Researcher: The target is an iron-sulfur cluster biosynthesis family protein from Scopulibacillus: MDIKFTNKAKEIIKGKLKENTASGFLKLIYDTVGCGCVNDGVIHLAYVSEIEPDDIRVDTNEWPVYIQAQFEIYYNEEMTIDYLDKYQCFQLKSPNQIMNPRMKWVKS

The starting nanobody, numbered sequentially along its chain, is: QVQLQESGGGLVQAGGSLRLSCAASGYSISNLDMGWYRQAPGKEREFVAAISTDVNAGYADSVKGRFTISRDNAKNTVYLQMNSLKPEDTAVYYCAAEDPYRPDSEYWGQGTQVTVSS

Folding the sequences together gives this model.
Amino acid sequence: MDIKFTNKAKEIIKGKLKENTASGFLKLIYDTVGCGCVNDGVIHLAYVSEIEPDDIRVDTNEWPVYIQAQFEIYYNEEMTIDYLDKYQCFQLKSPNQIMNPRMKWVKS
Amino acid sequence: QVQLQESGGGLVQAGGSLRLSCAASGYSISNLDMGWYRQAPGKEREFVAAISTDVNAGYADSVKGRFTISRDNAKNTVYLQMNSLKPEDTAVYYCAAEDPYRPDSEYWGQGTQVTVSS
Repeated sequence: MDIKFTNKAKEIIKGKLKENTASGFLKLIYDTVGCGCVNDGVIHLAYVSEIEPDDIRVDTNEWPVYIQAQFEIYYNEEMTIDYLDKYQCFQLKSPNQIMNPRMKWVKS
Repeated sequence: QVQLQESGGGLVQAGGSLRLSCAASGYSISNLDMGWYRQAPGKEREFVAAISTDVNAGYADSVKGRFTISRDNAKNTVYLQMNSLKPEDTAVYYCAAEDPYRPDSEYWGQGTQVTVSS
């Protein structure tokens, strides 16, 4: 599994991390709470204080990104995290599809 | 197929305000990203403001703090509140819609003229 950040995404995340004093981890969270169906989950980009022992670490062109092991099948082999100034939000995409066109940043 | 109709343009003095409306028909805007663009004579069409389905809004630097985009999905309408208008804001303003999962699905209105006199 390969994840890359665009230059714009790196710039925005560096700014958000500069405003945070606590140590943390970047994690893609597959959230099923709002839909009640695991196949219709929404992916968020999160900055979390702790990771789970079975979280999968993915090396990238900047920071490691963690994903929930139980939801690995909902991710593609190749993914790009981009940031869209027009909508002030992230985007998660793969070569074959847009996985989340308007991905939220969540701090926990 | 969505159809977009702008209204609320006109002549206004510098420092004044206008509110543009974009009424959509043929499809619900609740599933669409909406935006405003403008084109002055002899210039390229430029981005002004956009609002996502999740109500996240972005603005061009030239209008930040002066313009506000909003959406009313129940009325199938998007708005652009334009305050502290300048002569440089004179242009035809276009409403646009985009399906976020279909990057080649752009829909445009006919435009409404905004003229700001000095």

Modeller: Every structure and outcome here is a computed prediction, with no experimental check.

Researcher: The first mutant is D54I, in the binder's CDR2. What does Asp54 touch, and what happens?

Modeller: The starting design has no reliable placement on the target, so Asp54 has no contacts to describe. The mutant is more likely to bind, by the model, and becomes the current lead. Ile54 rests against target Arg102 and Lys104, probably fitting against the hydrocarbon stretches below their charged tips.

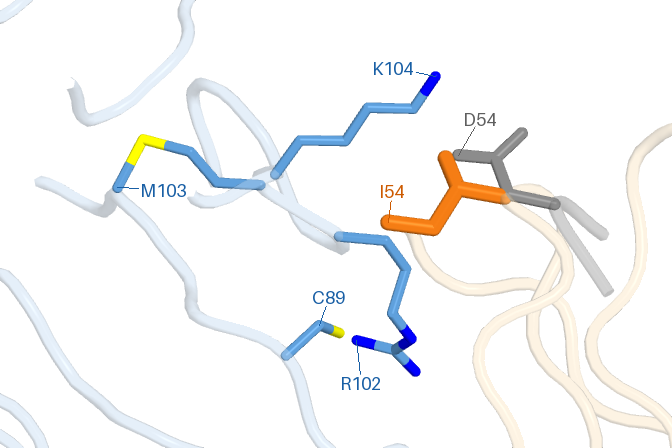
D54I is shown with the old side chain gray, the new one orange, and target Cys89, Arg102, Met103 and Lys104 blue. Each close-up shows one of several predicted models, with close polar atoms joined by dashes; the text goes by what most predictions agree on, which may be fewer bonds.

Researcher: In CDR3, Tyr101 lies against target Ile98 and Pro101. What does Y101W do?

Modeller: It is predicted to boost binding and is carried forward. Trp101 keeps those contacts and reaches target Met99, while binder Asp33 gains packing against target Arg102. The larger ring likely covers more of this hydrophobic patch.

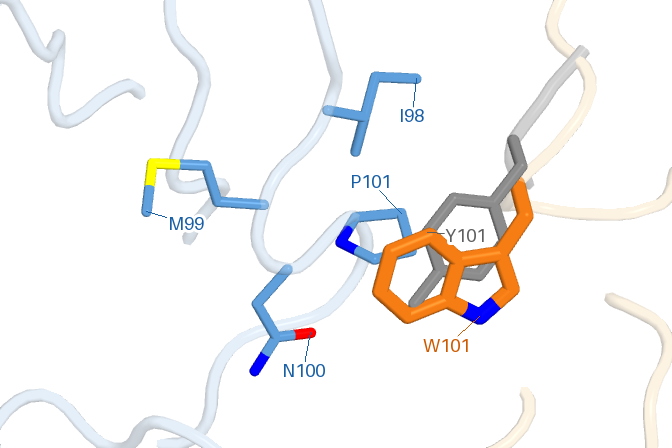
Y101W is shown beside target Ile98, Met99, Asn100 and Pro101.

Researcher: Asn56 in CDR2 hydrogen-bonds to the backbone of target Gln88 and touches target Cys89. What about N56G?

Modeller: By the model, this mutant is far less likely to bind, so Asn56 stays. The nanobody no longer has a dependable pose. Glycine removes the hydrogen-bonding side chain and may also loosen the loop.

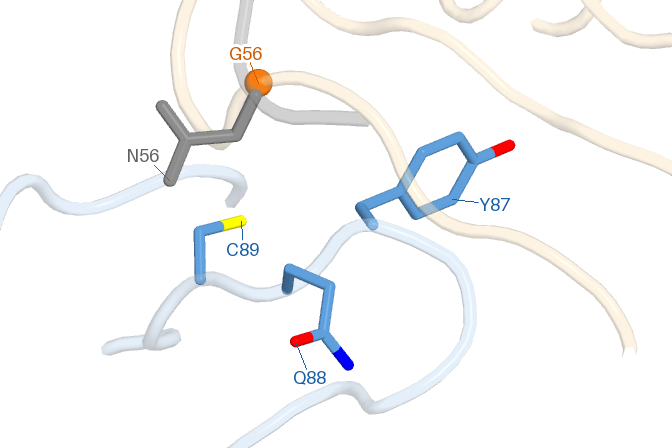
N56G is laid onto the earlier design's pose, near target Tyr87, Gln88 and Cys89.

Researcher: Binder Val55, also in CDR2, makes no consistent contact with the target. How does V55D fare?

Modeller: The substitution is predicted to boost binding and joins the current lead. Asp55 has no consistent contact either. Binder Asp33 loses its packing against target Arg102, and binder Glu98 loses its salt bridge to target Lys86, so the contacts do not explain the gain.

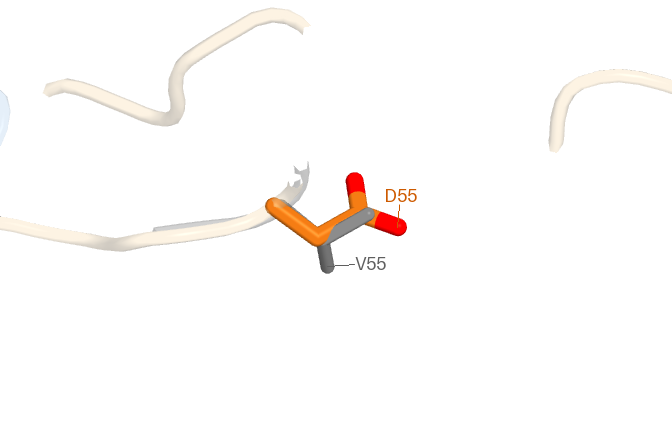
V55D is shown with no target residue close enough to draw.

Researcher: Gly58 in CDR2 only grazes target Asp85, Lys86 and Gln88. What happens with G58L?

Modeller: It is predicted to diminish binding sharply, and Gly58 is kept. The model cannot place this mutant with confidence. There may be too little room for leucine where the binder's backbone passes this target loop.

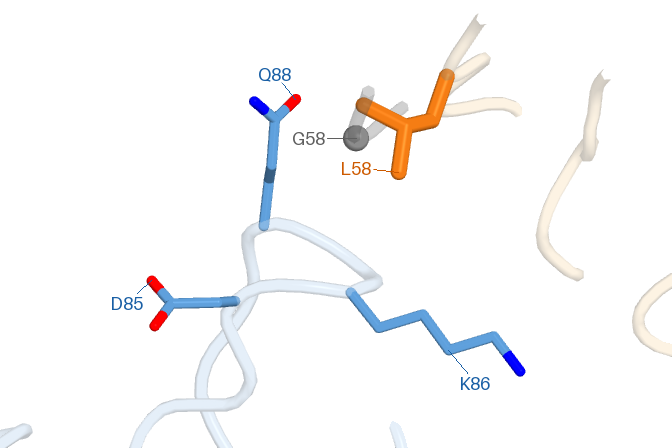
G58L is shown with target Asp85, Lys86 and Gln88.

Researcher: Binder Glu98, in CDR3, hydrogen-bonds to target Tyr87. What is the effect of E98P?

Modeller: The mutant is much less likely to bind, by the model, and is set aside. No convincing pose emerges. Proline cannot supply the carboxylate's hydrogen bond, and its ring could distort the base of CDR3; either might account for the loss.

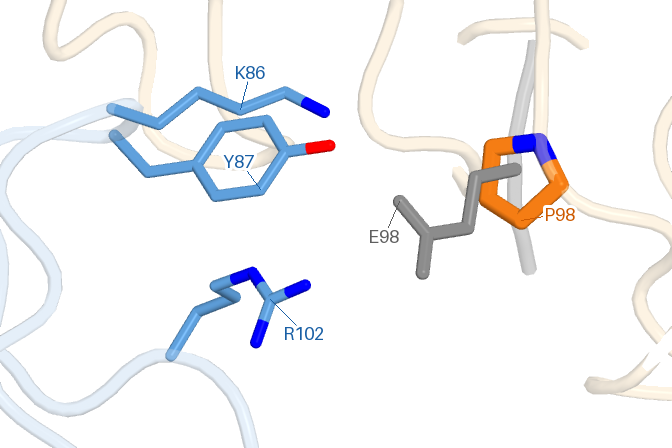
E98P is laid onto the earlier design's pose, beside target Lys86, Tyr87 and Arg102.

Researcher: Ser52 in CDR2 sits against target Tyr87 and Arg102. How does S52A compare?

Modeller: It is predicted to boost binding, so the current lead now carries Ala52. Alanine touches the same residues. Binder Glu98 regains its salt bridge to target Lys86, while binder Asn56 stops packing against target Gln88. The site plausibly suits a small nonpolar group, which avoids the cost of burying a hydroxyl.

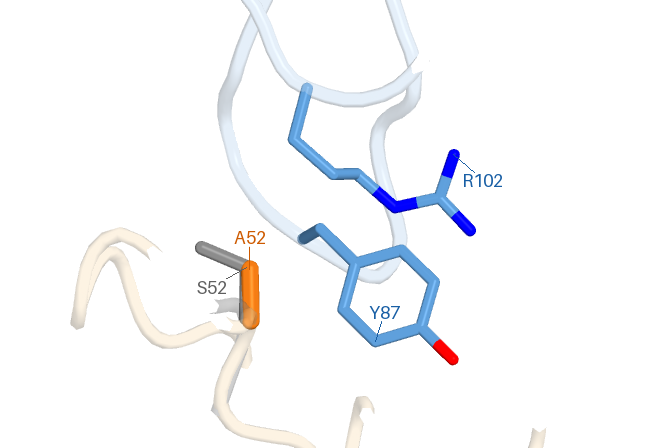
S52A is shown next to target Tyr87 and Arg102.

Researcher: Binder Ile54 now contacts target Cys89, Arg102 and Lys104. What if I54D restores the original residue?

Modeller: That makes the nanobody far less likely to bind, by the model, and Ile54 remains. Asp54 touches only target Lys104. Binder Asn56 loses contact with target Cys89, and binder Glu98 loses its salt bridges to target Lys86 and Arg102. Despite the positive charges nearby, this position seems to need packing more than a complementary charge.

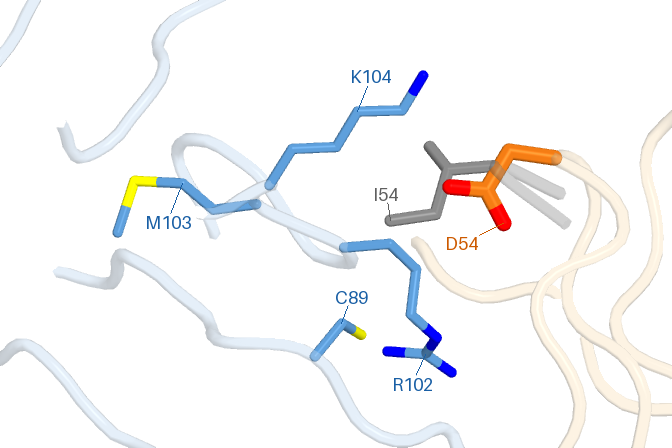
I54D is shown among target Cys89, Arg102, Met103 and Lys104.

Researcher: And I54L, which offers those same target residues an isomer of isoleucine?

Modeller: It is predicted to diminish binding greatly, so the current lead is unchanged. Leu54 meets target Arg102 and Lys104 but misses Cys89. Binder Asn56 shifts its packing from target Cys89 to Gln88, binder Ala52 loses target Arg102, and binder Glu98 loses its salt bridge to target Lys86. Hydrophobicity alone appears insufficient: isoleucine's branch near the backbone may set the fit for its neighbours.

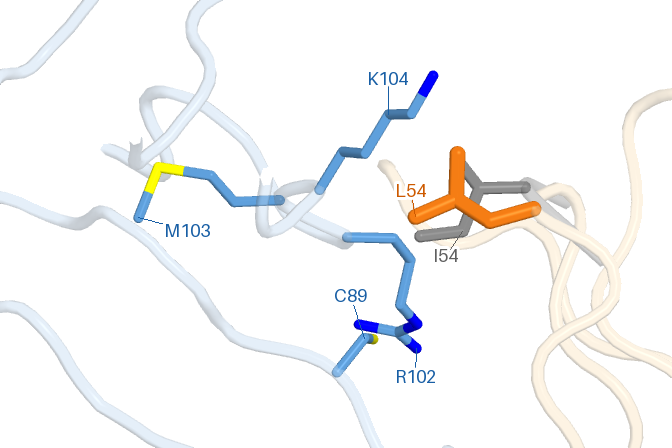
I54L is shown with target Cys89, Arg102, Met103 and Lys104.

Researcher: Pro100 in CDR3 nestles against target Pro101 and Arg102. What does P100Y do?

Modeller: By the model, the mutant is much less likely to bind, and Pro100 is retained. Tyr100 contacts target Ile98 and Pro101 but not Arg102. Binder Trp101 loses target Met99, binder Pro103 loses target Ile98, and the salt bridge from binder Glu98 to target Lys86 disappears. Trading a compact, rigid residue for a bulky one probably rearranges CDR3.

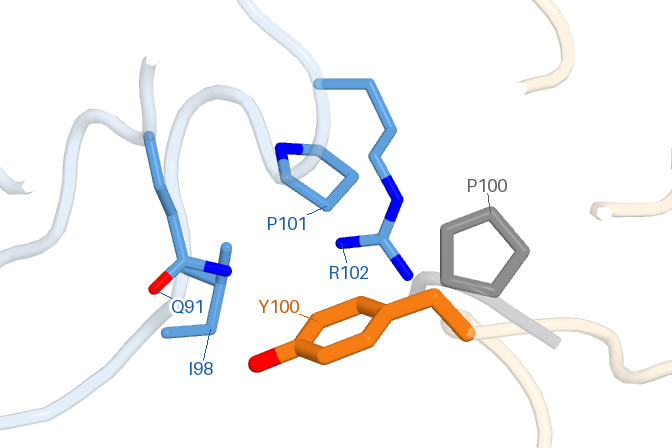
P100Y is shown near target Gln91, Ile98, Pro101 and Arg102.

Researcher: Binder Trp101 covers target Ile98, Met99 and Pro101. How about W101F?

Modeller: This substitution is predicted to diminish binding and is not kept. Phe101 reaches only target Pro101, and binder Glu98 loses its salt bridges to target Lys86 and Arg102. Together with the earlier tyrosine, this suggests that a single ring is too small to span the patch.

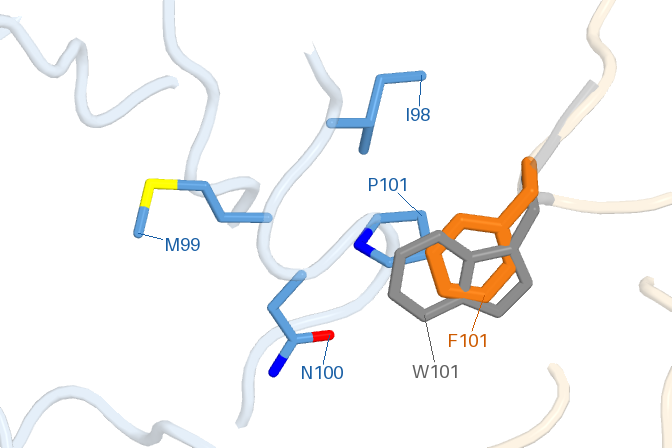
W101F is shown beside target Ile98, Met99, Asn100 and Pro101.

Researcher: Binder Ala52 is in contact with target Tyr87 and Arg102. What comes of A52R?

Modeller: The nanobody becomes far less likely to bind, by the model, so alanine stays. The mutant has no trustworthy placement. Arginine is probably too long for this space, and it would bring a positive charge close to target Arg102.

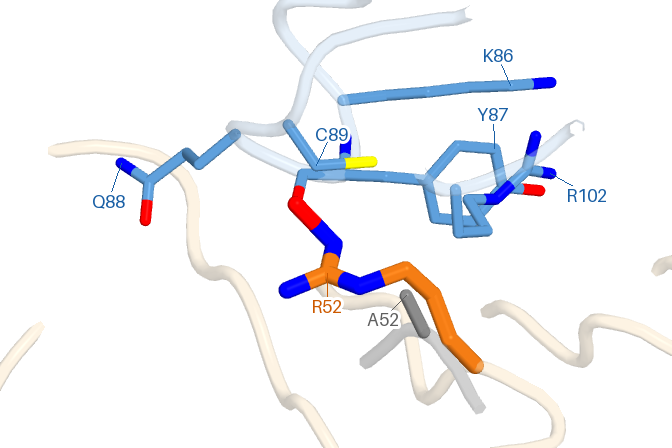
A52R is shown with target Lys86, Tyr87, Gln88, Cys89 and Arg102.

Researcher: In CDR1, Asp33 leans on target Tyr87 and forms a salt bridge with target Arg102. What about D33Y?

Modeller: It is predicted to diminish binding severely, and Asp33 is kept. The model finds no reliable arrangement for the complex. Tyrosine removes the charge that pairs with the arginine, and its ring may also crowd target Tyr87.

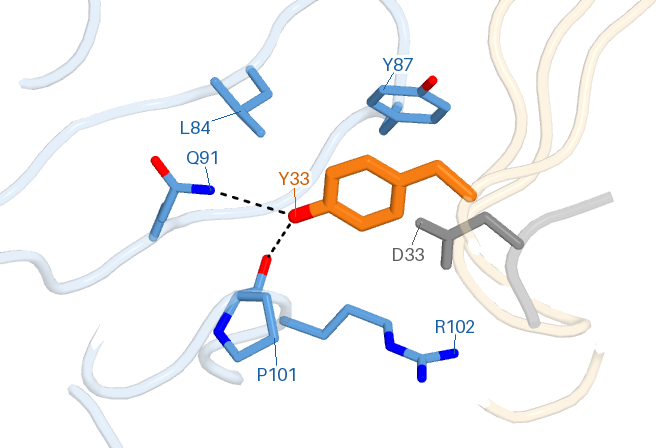
D33Y is shown among target Leu84, Tyr87, Gln91, Pro101 and Arg102.

Researcher: Binder Asn56 still has its hydrogen bond to the target Gln88 backbone and its contact with target Cys89. How does N56L fare?

Modeller: This mutant is much less likely to bind, by the model, and is dropped. Leu56 still touches target Cys89, but the hydrogen bond is gone. As with glycine, the missing polar group is the likely cause, and packing does not seem to compensate.

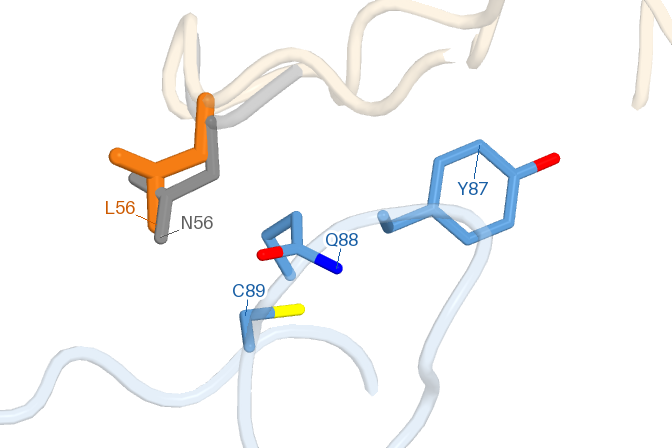
N56L is shown next to target Tyr87, Gln88 and Cys89.

Researcher: Starting from those same asparagine contacts, what does N56S do?

Modeller: By the model, it leaves the nanobody about as likely to bind, and the current lead keeps Asn56. Ser56 hydrogen-bonds to the backbone of target Tyr87 instead and lacks the contact with target Cys89. This suggests that the position needs a hydrogen bond to this stretch of backbone, with some freedom in the partner.

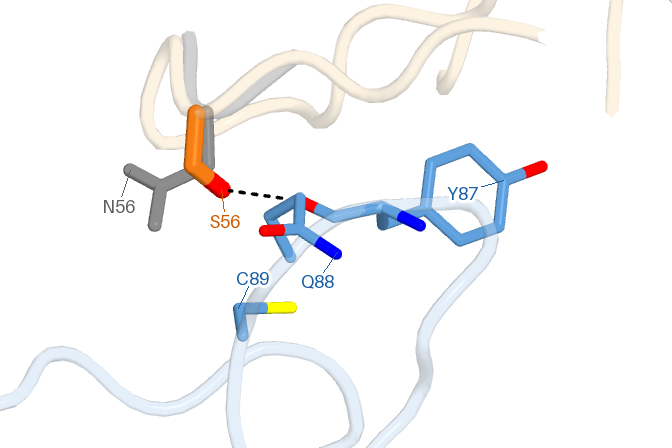
N56S is shown with target Tyr87, Gln88 and Cys89.

Researcher: Pro103 in CDR3 rests on target Ile98. What happens with P103L?

Modeller: It is predicted to diminish binding, so Pro103 stays. Although larger, Leu103 makes no lasting contact with the target. Proline's constrained backbone may be what holds this part of the loop against the target.

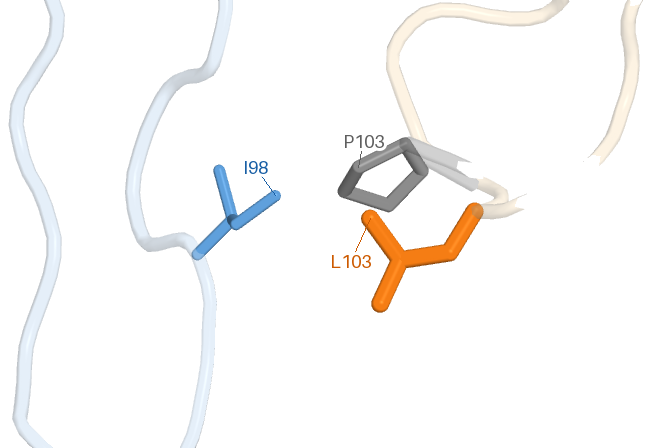
P103L is shown near target Ile98.

Researcher: Which design is best overall?

Modeller: The one carrying S52A, D54I, V55D and Y101W. By the model, it is far more likely to bind than the starting nanobody, though confidence in its interface is only moderate. Its sequence is: QVQLQESGGGLVQAGGSLRLSCAASGYSISNLDMGWYRQAPGKEREFVAAIATIDNAGYADSVKGRFTISRDNAKNTVYLQMNSLKPEDTAVYYCAAEDPWRPDSEYWGQGTQVTVSS

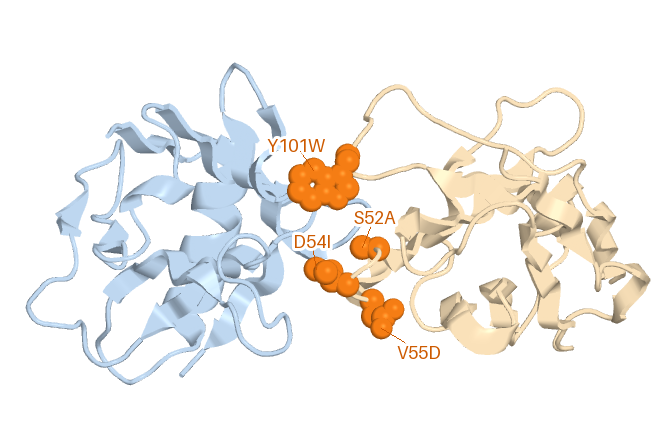
The whole final complex is shown with the target pale blue, the binder pale orange, and side chains that differ from the start as orange spheres.

Researcher: What does this target want from a binder?

Modeller: The predictions favor acidic side chains at binder positions 33 and 98. Asp33 pairs with target Arg102, Glu98 pairs with target Lys86 and Arg102, and both contact target Tyr87. Framework Tyr37 and Phe47 and CDR2 Ala50 also meet target Lys86, though no mutant probes them.

In CDR2, they favor a small alanine at 52, isoleucine specifically at 54, and a hydrogen-bonding asparagine or serine at 56. Glycine suits 58, where the final design forms a backbone-to-backbone hydrogen bond with target Lys86. Aspartate is preferred to valine at 55 for unclear reasons. In CDR3, they favor a broad tryptophan at 101 over target Ile98, Met99 and Pro101, with prolines at binder positions 100 and 103.

The predictions argue against bulk at binder positions 52 and 58, aspartate or leucine at 54, and losing the polar side chain at 56. They also disfavor tyrosine at 33, proline at 98, a smaller ring at 101, and larger residues in place of the CDR3 prolines.